Engineer: The target is phosphoribosyl-ATP pyrophosphatase from Leptospira interrogans serogroup Icterohaemorrhagiae serovar copenhageni.

Target sequence: MEFLLQLENILKKRKQDLPDKSYTADLFRGGVDRILKKVGEEAGEVIIAAKNSDKKELTHEVADLLFHLQVLLVEQGLSLQEIVEELHKRHS

Starting nanobody, numbered sequentially along the chain: QVQLVESGGALVQPGGSLRLSCAASGFTIILADMRWYRQAPGKEREWVAGMDGPPGYTSYEDSVKGRFTISRDDARNTVYLQMNSLKPEDTAVYYCNVLELSDYWGQGTQVTVSS

This is the structural model for those sequences.
């Protein structure tokens, strides 16, 4: 969890600064539609990797999906903490 | 305190290979966007290659694509630049840099490609 919180802070800075030669900044420049396209693509890759029973490939694709979901949250002004609280409400 | 120490530069013949190292201290490179720049005498410093933090995507300046490969060793907190098929125009001082600390520059490492 600490790593994902650190990543959240980096993503916020990328959105603010939009530096050249940055994949993440290019996502933010492209806006929500580009980010959503990547989320869909990576979700599809997760499905393929899971059906291939390749644990290393699945780990890579799940990590890519999580990364792009975090980019989406930052784009929309949401935080990981808000997602954790939503999940926590369902448990109680 | 942040430090970036470049090493591995040498005099090599055209067509040769070198691997440069950038040892980082004071921060972990795993989340950082790491970049290599070079500066030839009388020219401006130019971007050569980059590796984003997560998810680890790499990018290269057109003239080095297919010849240079950026990589990292998270356990050693070190970034590498593998340079193959070296040409005289690759002669420069090579610097590593962190996007988050873009104003910090080390001494660099000299690469000279000459017959």
């Amino acid at each position: 969890m600490e790593f994902l919180l650190q990543l959240e802070n980096i993503l916020k800075k990328r959105k603010q600064d939009l530096p050249d030669k940055s994949y993440t900044a290019d996502l933010f420049r492209g806006g929500v539609d580009r980010i959503l396209k990547k989320v869909g693509e990576e979700a599809g890759e997760v499905i393929i990797a899971a059906k291939n029973s390749d644990k290393k490939e699945l780990t890579h694709e799940v990590a890519d999906l999580l990364f792009h979901l975090q980019v989406l949250l930052v784009e929309q002004g949401l935080s990981l903490q808000e997602i954790v609280e939503e999940l926590h409400k369902r448990h109680s | 305190q942040v430090q970036l120490v470049e090493s591995g530069g040498a005099l090599v013949q055209p067509g040769g290979s070198l691997r440069l190292s950038c040892a980082a201290s004071g921060f972990t490179i795993i989340l950082a966007d790491m970049r290599w720049y070079r500066q030839a005498p009388g020219k401006e410093r130019e971007w050569v290659a980059g590796m984003d933090g997560p998810p680890g995507y790499t990018s290269y300046e057109d003239s080095v694509k297919g010849r240079f490969t950026i990589s990292r060793d998270d356990a050693r907190n070190t970034v590498y630049l593998q340079m193959n098929s070296l040409k005289p125009e690759d002669t420069a001082v090579y610097y590593c840099n962190v996007l988050e600390l873009s104003d910090y520059w080390g001494q660099g490492t000299q690469v000279t490609v000459s017959s």

Analyst: Every structure and effect on binding here is computed by a predictive model rather than measured.

Engineer: What does Arg35 to Glu do in the nanobody's CDR1?

Analyst: The starting design has no reliable placement on the target, so Arg35 has no contacts to read. The candidate ranks worse. It is also unplaced, leaving the loss unexplained.

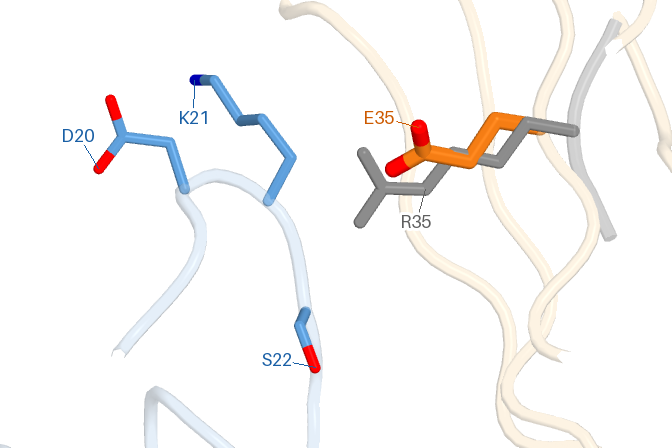
Arg35 to Glu near target Asp20, Lys21 and Ser22, with the old side chain gray, the new one orange and target residues blue. Only one of the repeated predictions is pictured each time, with dashes for its possible hydrogen bonds; the text follows the consensus of the predictions, so the two can differ.

Engineer: And Ile30 to Trp, in the same loop?

Analyst: Ile30's partners are likewise unknown. The bulkier version is predicted to bind worse, and its docking is too uncertain to say why.

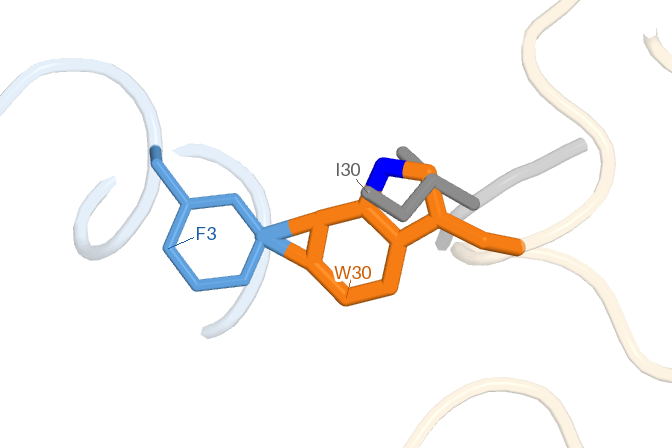
Ile30 to Trp beside target Phe3.

Engineer: What about Asp33 to Trp in CDR1 with Pro54 to Met in CDR2?

Analyst: The pair is inferior by the score. No dependable complex emerges, and neither substitution can be blamed alone.

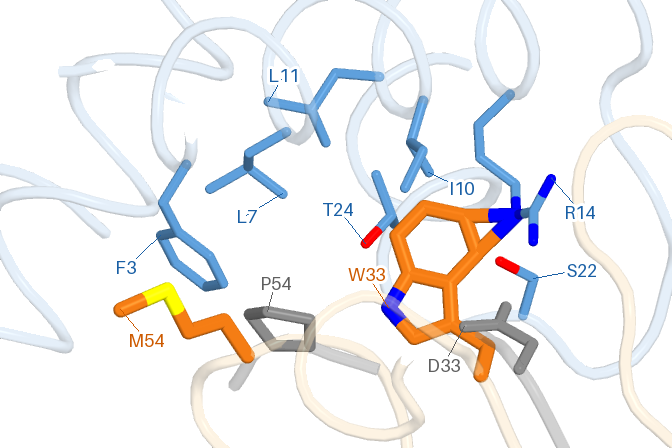
Asp33 to Trp and Pro54 to Met, with target residues including Leu7, Arg14 and Ser22.

Engineer: Leu31 to Gln in CDR1, together with Tyr57 to Lys in CDR2?

Analyst: That is a predicted loss. Both positions become more polar, but without a settled placement the cause stays open.

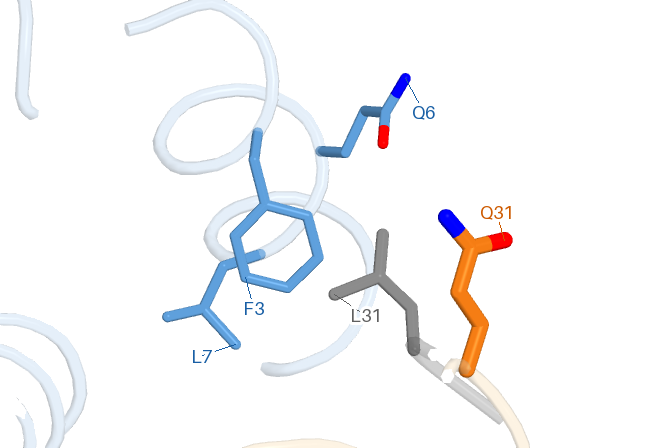
Leu31 to Gln near target Phe3, Gln6 and Leu7.

Engineer: How does Ile30 to Arg fare?

Analyst: It ranks about level and remains unplaced. The starting design is still the parent.

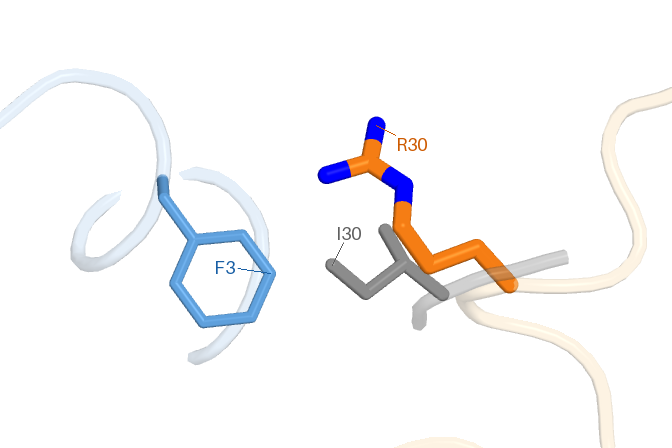
Ile30 to Arg beside target Phe3.

Engineer: What happens with Pro55 to Asn in CDR2?

Analyst: Pro55 has no assignable partners. This candidate is more likely to bind, by the model, and becomes the parent. A credible complex appears, with Asn55 against target Tyr23 and Phe67. Removing proline's backbone constraint may let the loop settle onto these rings.

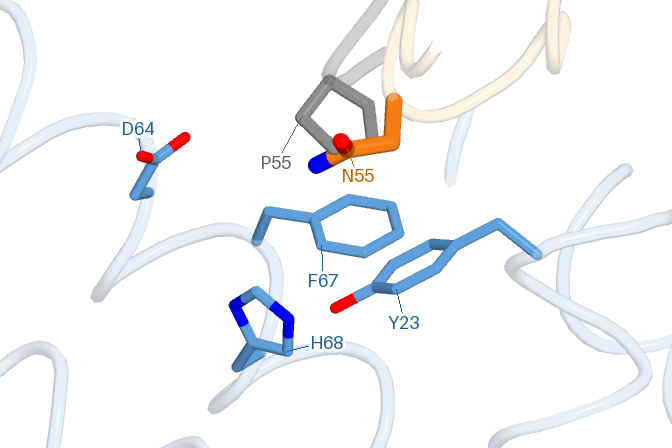
Pro55 to Asn with target Tyr23, Asp64, Phe67 and His68.

Engineer: On that parent, what about Leu31 to Phe?

Analyst: Leu31 lies along a target helix, touching Phe3, Gln6, Leu7 and Ile10. The candidate ranks worse. Phe keeps those partners and adds a backbone hydrogen bond to target Arg14, so the contacts don't explain the loss.

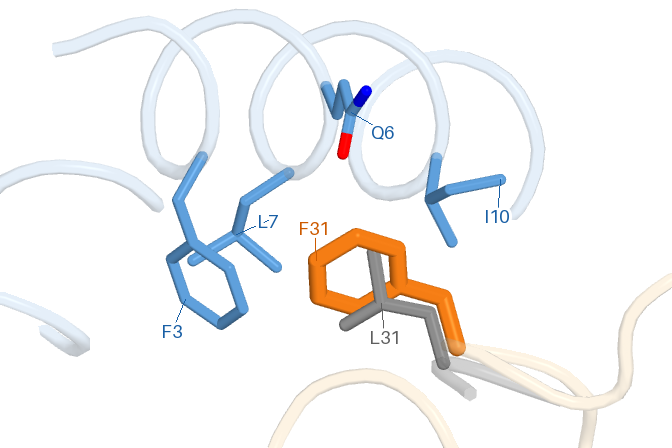
Leu31 to Phe with target Phe3, Gln6, Leu7 and Ile10.

Engineer: And Met34 to Val in CDR1?

Analyst: Met34 makes no consistent contact with the target. The prediction is essentially unchanged, and the parent stays. Val makes none either, though the nanobody's Asp52 loses a hydrogen bond to target Ser22.

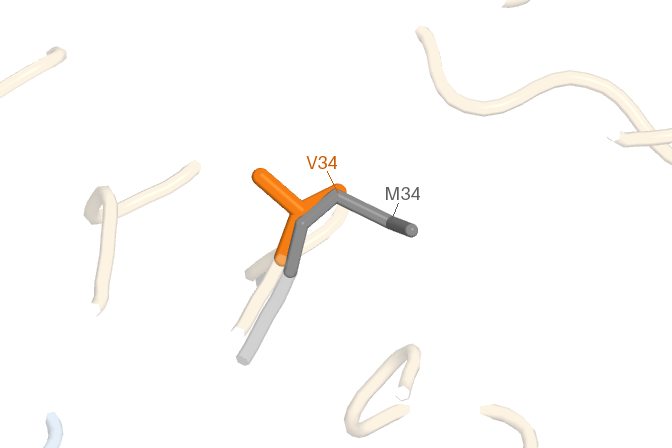
Met34 to Val, with no target residue near enough to draw.

Engineer: What of Asn55 to Val, combined with Glu100 to Gln in CDR3?

Analyst: Asn55 rests on target Tyr23 and Phe67, while Glu100 forms a salt bridge with target Arg14. The pair is superior by the score, and both carry forward. Val55 keeps the two rings, and Gln100 has a backbone hydrogen bond to Arg14 in place of the bridge.

Elsewhere in the nanobody, Leu99 gains a backbone hydrogen bond to that arginine, Asp33 replaces Asp52 in bonding to target Ser22, and Pro54 shifts from target Ile10 to Leu7. Nonpolar valine plausibly suits the aromatic patch, but neither substitution's share is isolated.

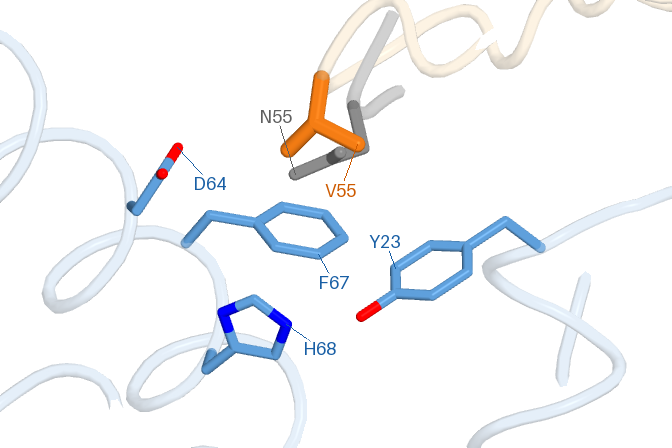
Asn55 to Val with target Tyr23, Asp64, Phe67 and His68.

Engineer: How about Asp52 to Leu in CDR2?

Analyst: Asp52 touches target Tyr23 and hydrogen-bonds to Thr24. The candidate roughly ties with the parent and isn't kept. Leu52 meets target Tyr23 and Phe67. Nanobody Tyr57 and Gln100 reach target His68 and Ile10 respectively, while Val55 leaves Tyr23. The added packing may just offset what is lost.

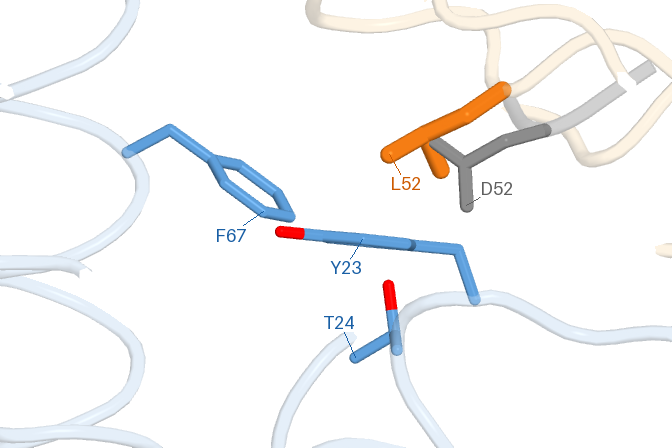
Asp52 to Leu near target Tyr23, Thr24 and Phe67.

Engineer: And Asp33 to Ser with Asp52 to Tyr?

Analyst: Asp33 has a salt bridge to target Arg14 and a hydrogen bond to Ser22, and Asp52 engages target Tyr23 and Thr24. The predicted loss is large. The nanobody no longer docks reliably, perhaps for want of those polar links, though either substitution could be responsible.

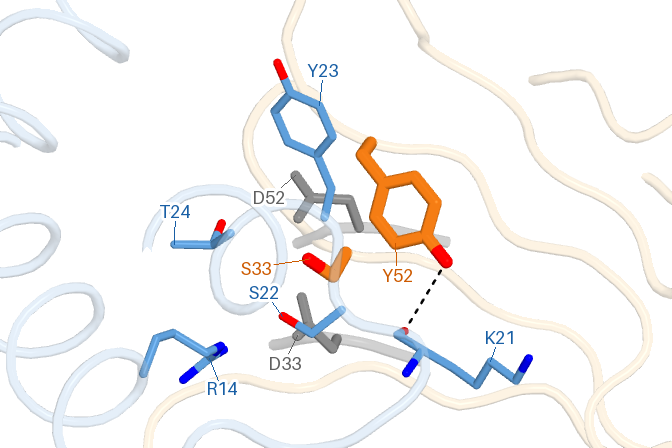
Asp33 to Ser and Asp52 to Tyr, with target residues including Arg14, Ser22, Tyr23 and Thr24.

Engineer: What does Asp33 to Pro do alone?

Analyst: It replaces the same partner of target Arg14 and Ser22, and ranks far worse. No trustworthy placement remains. Proline lacks the charge and may also distort the loop.

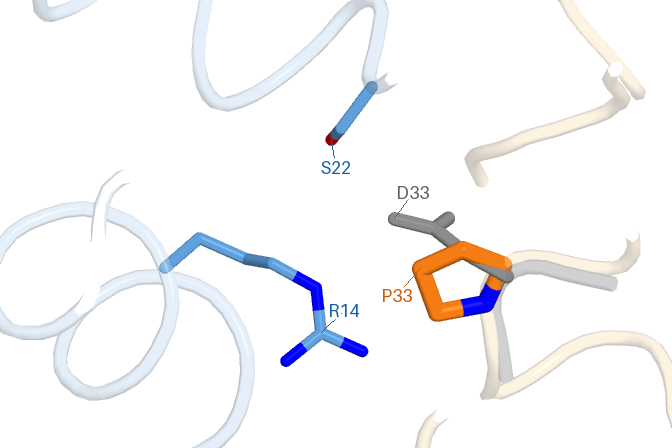
Asp33 to Pro near target Arg14 and Ser22.

Engineer: And Asp33 to Trp by itself?

Analyst: With a large ring replacing the carboxylate that holds target Arg14 and Ser22, the candidate is far less likely to bind, by the model. Its placement is uncertain too, suggesting that bulk cannot stand in for the charge pair.

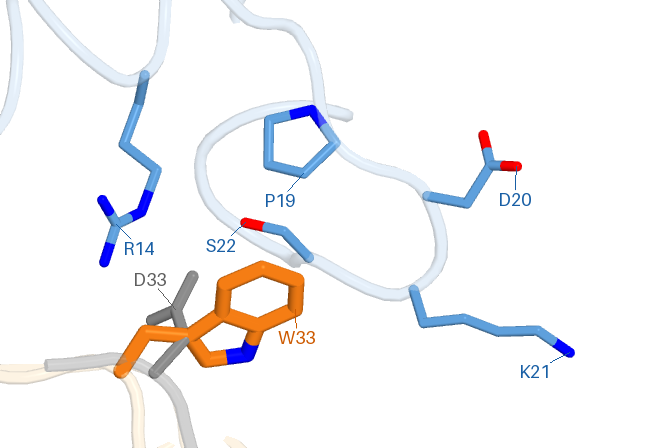
Asp33 to Trp with target Arg14 and Pro19 through Ser22.

Engineer: What about Val55 to Leu?

Analyst: Val55 sits against target Tyr23 and Phe67. This is a predicted gain and gives the new parent. Leu55 keeps both rings and also touches target Asp64, although nanobody Asp52 loses its hydrogen bond to target Thr24. The longer nonpolar side chain probably fills the patch more fully.

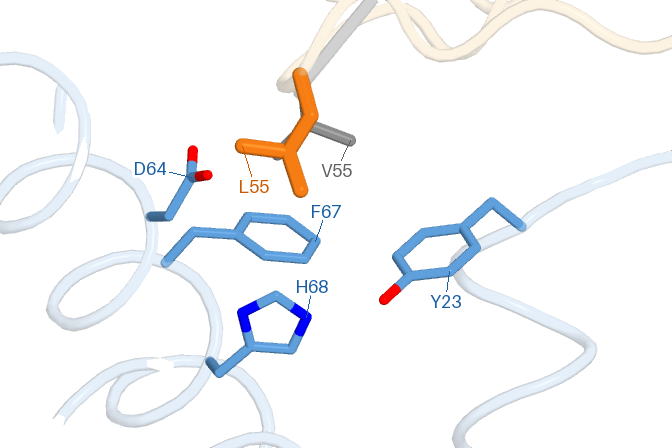
Val55 to Leu with target Tyr23, Asp64, Phe67 and His68.

Engineer: How does Asp33 to Tyr compare with that parent?

Analyst: Asp33 still pairs with target Arg14 and Ser22. The candidate is far inferior by the score. Tyr33 leans on target Lys21 and Ser22 and hydrogen-bonds to Lys21's backbone, while nanobody Asp52 gains hydrogen bonds to target Ser22 and Thr24. These apparently cannot repay losing the salt bridge, along with nanobody Arg35's bonds to the backbone of target Asp20 and Lys21.

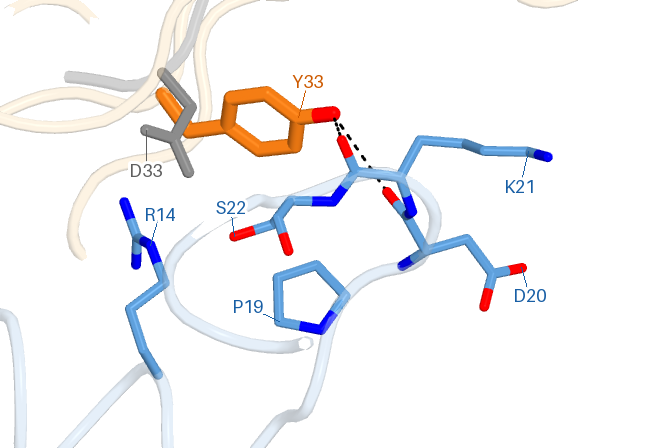
Asp33 to Tyr with target Arg14 and Pro19 through Ser22.

Engineer: And Leu101 to Met in CDR3?

Analyst: Leu101 contacts target Ile10 and Lys13. Predicted binding hardly moves, so Leu stays. Met touches the same pair, presumably offering a similar nonpolar surface.

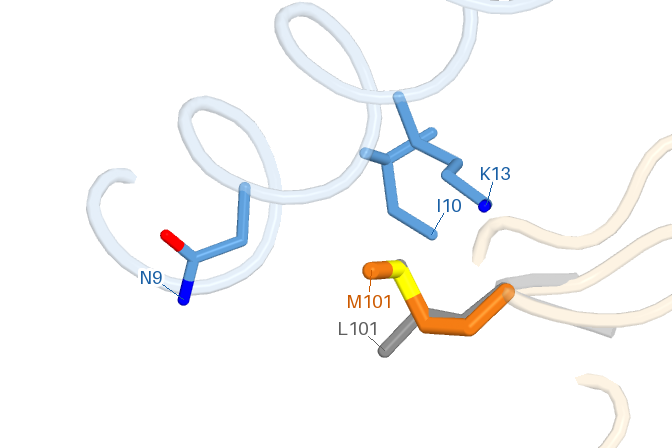
Leu101 to Met near target Asn9, Ile10 and Lys13.

Engineer: What happens with Asp33 to Lys?

Analyst: This reverses the charge on the partner of target Arg14 and Ser22. The candidate is predicted to bind far worse and finds no dependable placement. Repulsion from Arg14 may contribute, but the missing carboxylate is what all the replacements here share.

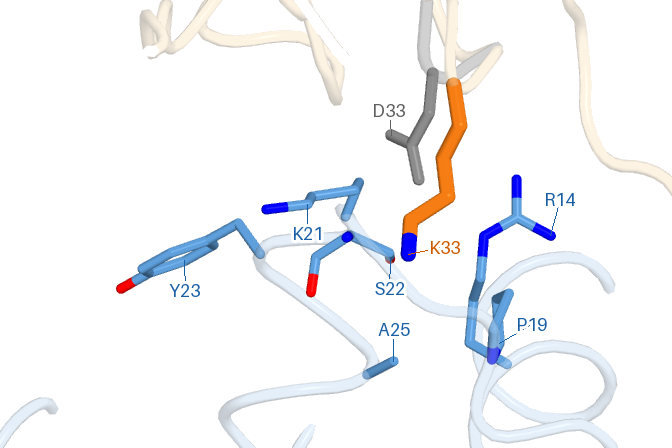
Asp33 to Lys laid onto the parent's pose, with target residues including Arg14, Lys21 and Ser22.

Engineer: And Leu31 to Phe on the current parent?

Analyst: Leu31 now touches target Phe3, Gln6 and Leu7. The candidate ranks worse, as it does on the earlier parent. Phe has the same partners, so the contacts give no reason, though a rigid ring may fit this helix less comfortably.

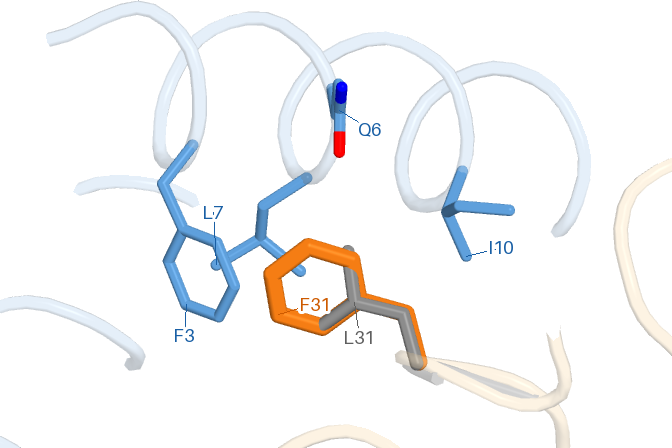
Leu31 to Phe with target Phe3, Gln6, Leu7 and Ile10.

Engineer: Which design is best overall?

Analyst: The one carrying Pro55 to Leu and Glu100 to Gln. It ranks far better than the start, with moderate confidence in its predicted interface.

Final sequence: QVQLVESGGALVQPGGSLRLSCAASGFTIILADMRWYRQAPGKEREWVAGMDGPLGYTSYEDSVKGRFTISRDDARNTVYLQMNSLKPEDTAVYYCNVLQLSDYWGQGTQVTVSS

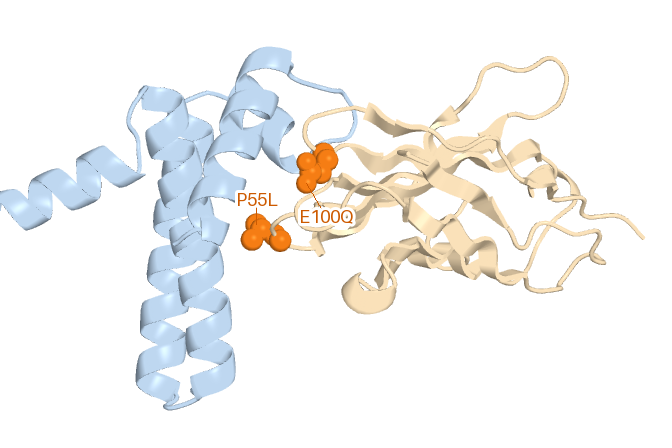
The whole final complex, with the target pale blue, the nanobody pale orange and side chains that differ from the start as orange spheres.

Engineer: What does this target want from a binder?

Analyst: The predictions favor a polar anchor with nonpolar packing around it. The anchor is nanobody Asp33, paired with target Arg14 and Ser22. Nanobody Leu99 and Gln100 add backbone hydrogen bonds to Arg14, Arg35 bonds to the target backbone at Asp20 and Lys21, and framework Trp47 rests on that lysine.

For packing, they favor leucine at nanobody position 55 against target Tyr23 and Phe67, a patch shared with nanobody Asp52, Pro54 and Tyr57. Leu31 suits the target helix at Phe3, Gln6 and Leu7, and either Leu or Met at 101 covers target Ile10 and Lys13. They disfavor proline at 55, phenylalanine at 31 and, above all, giving up the aspartate at 33.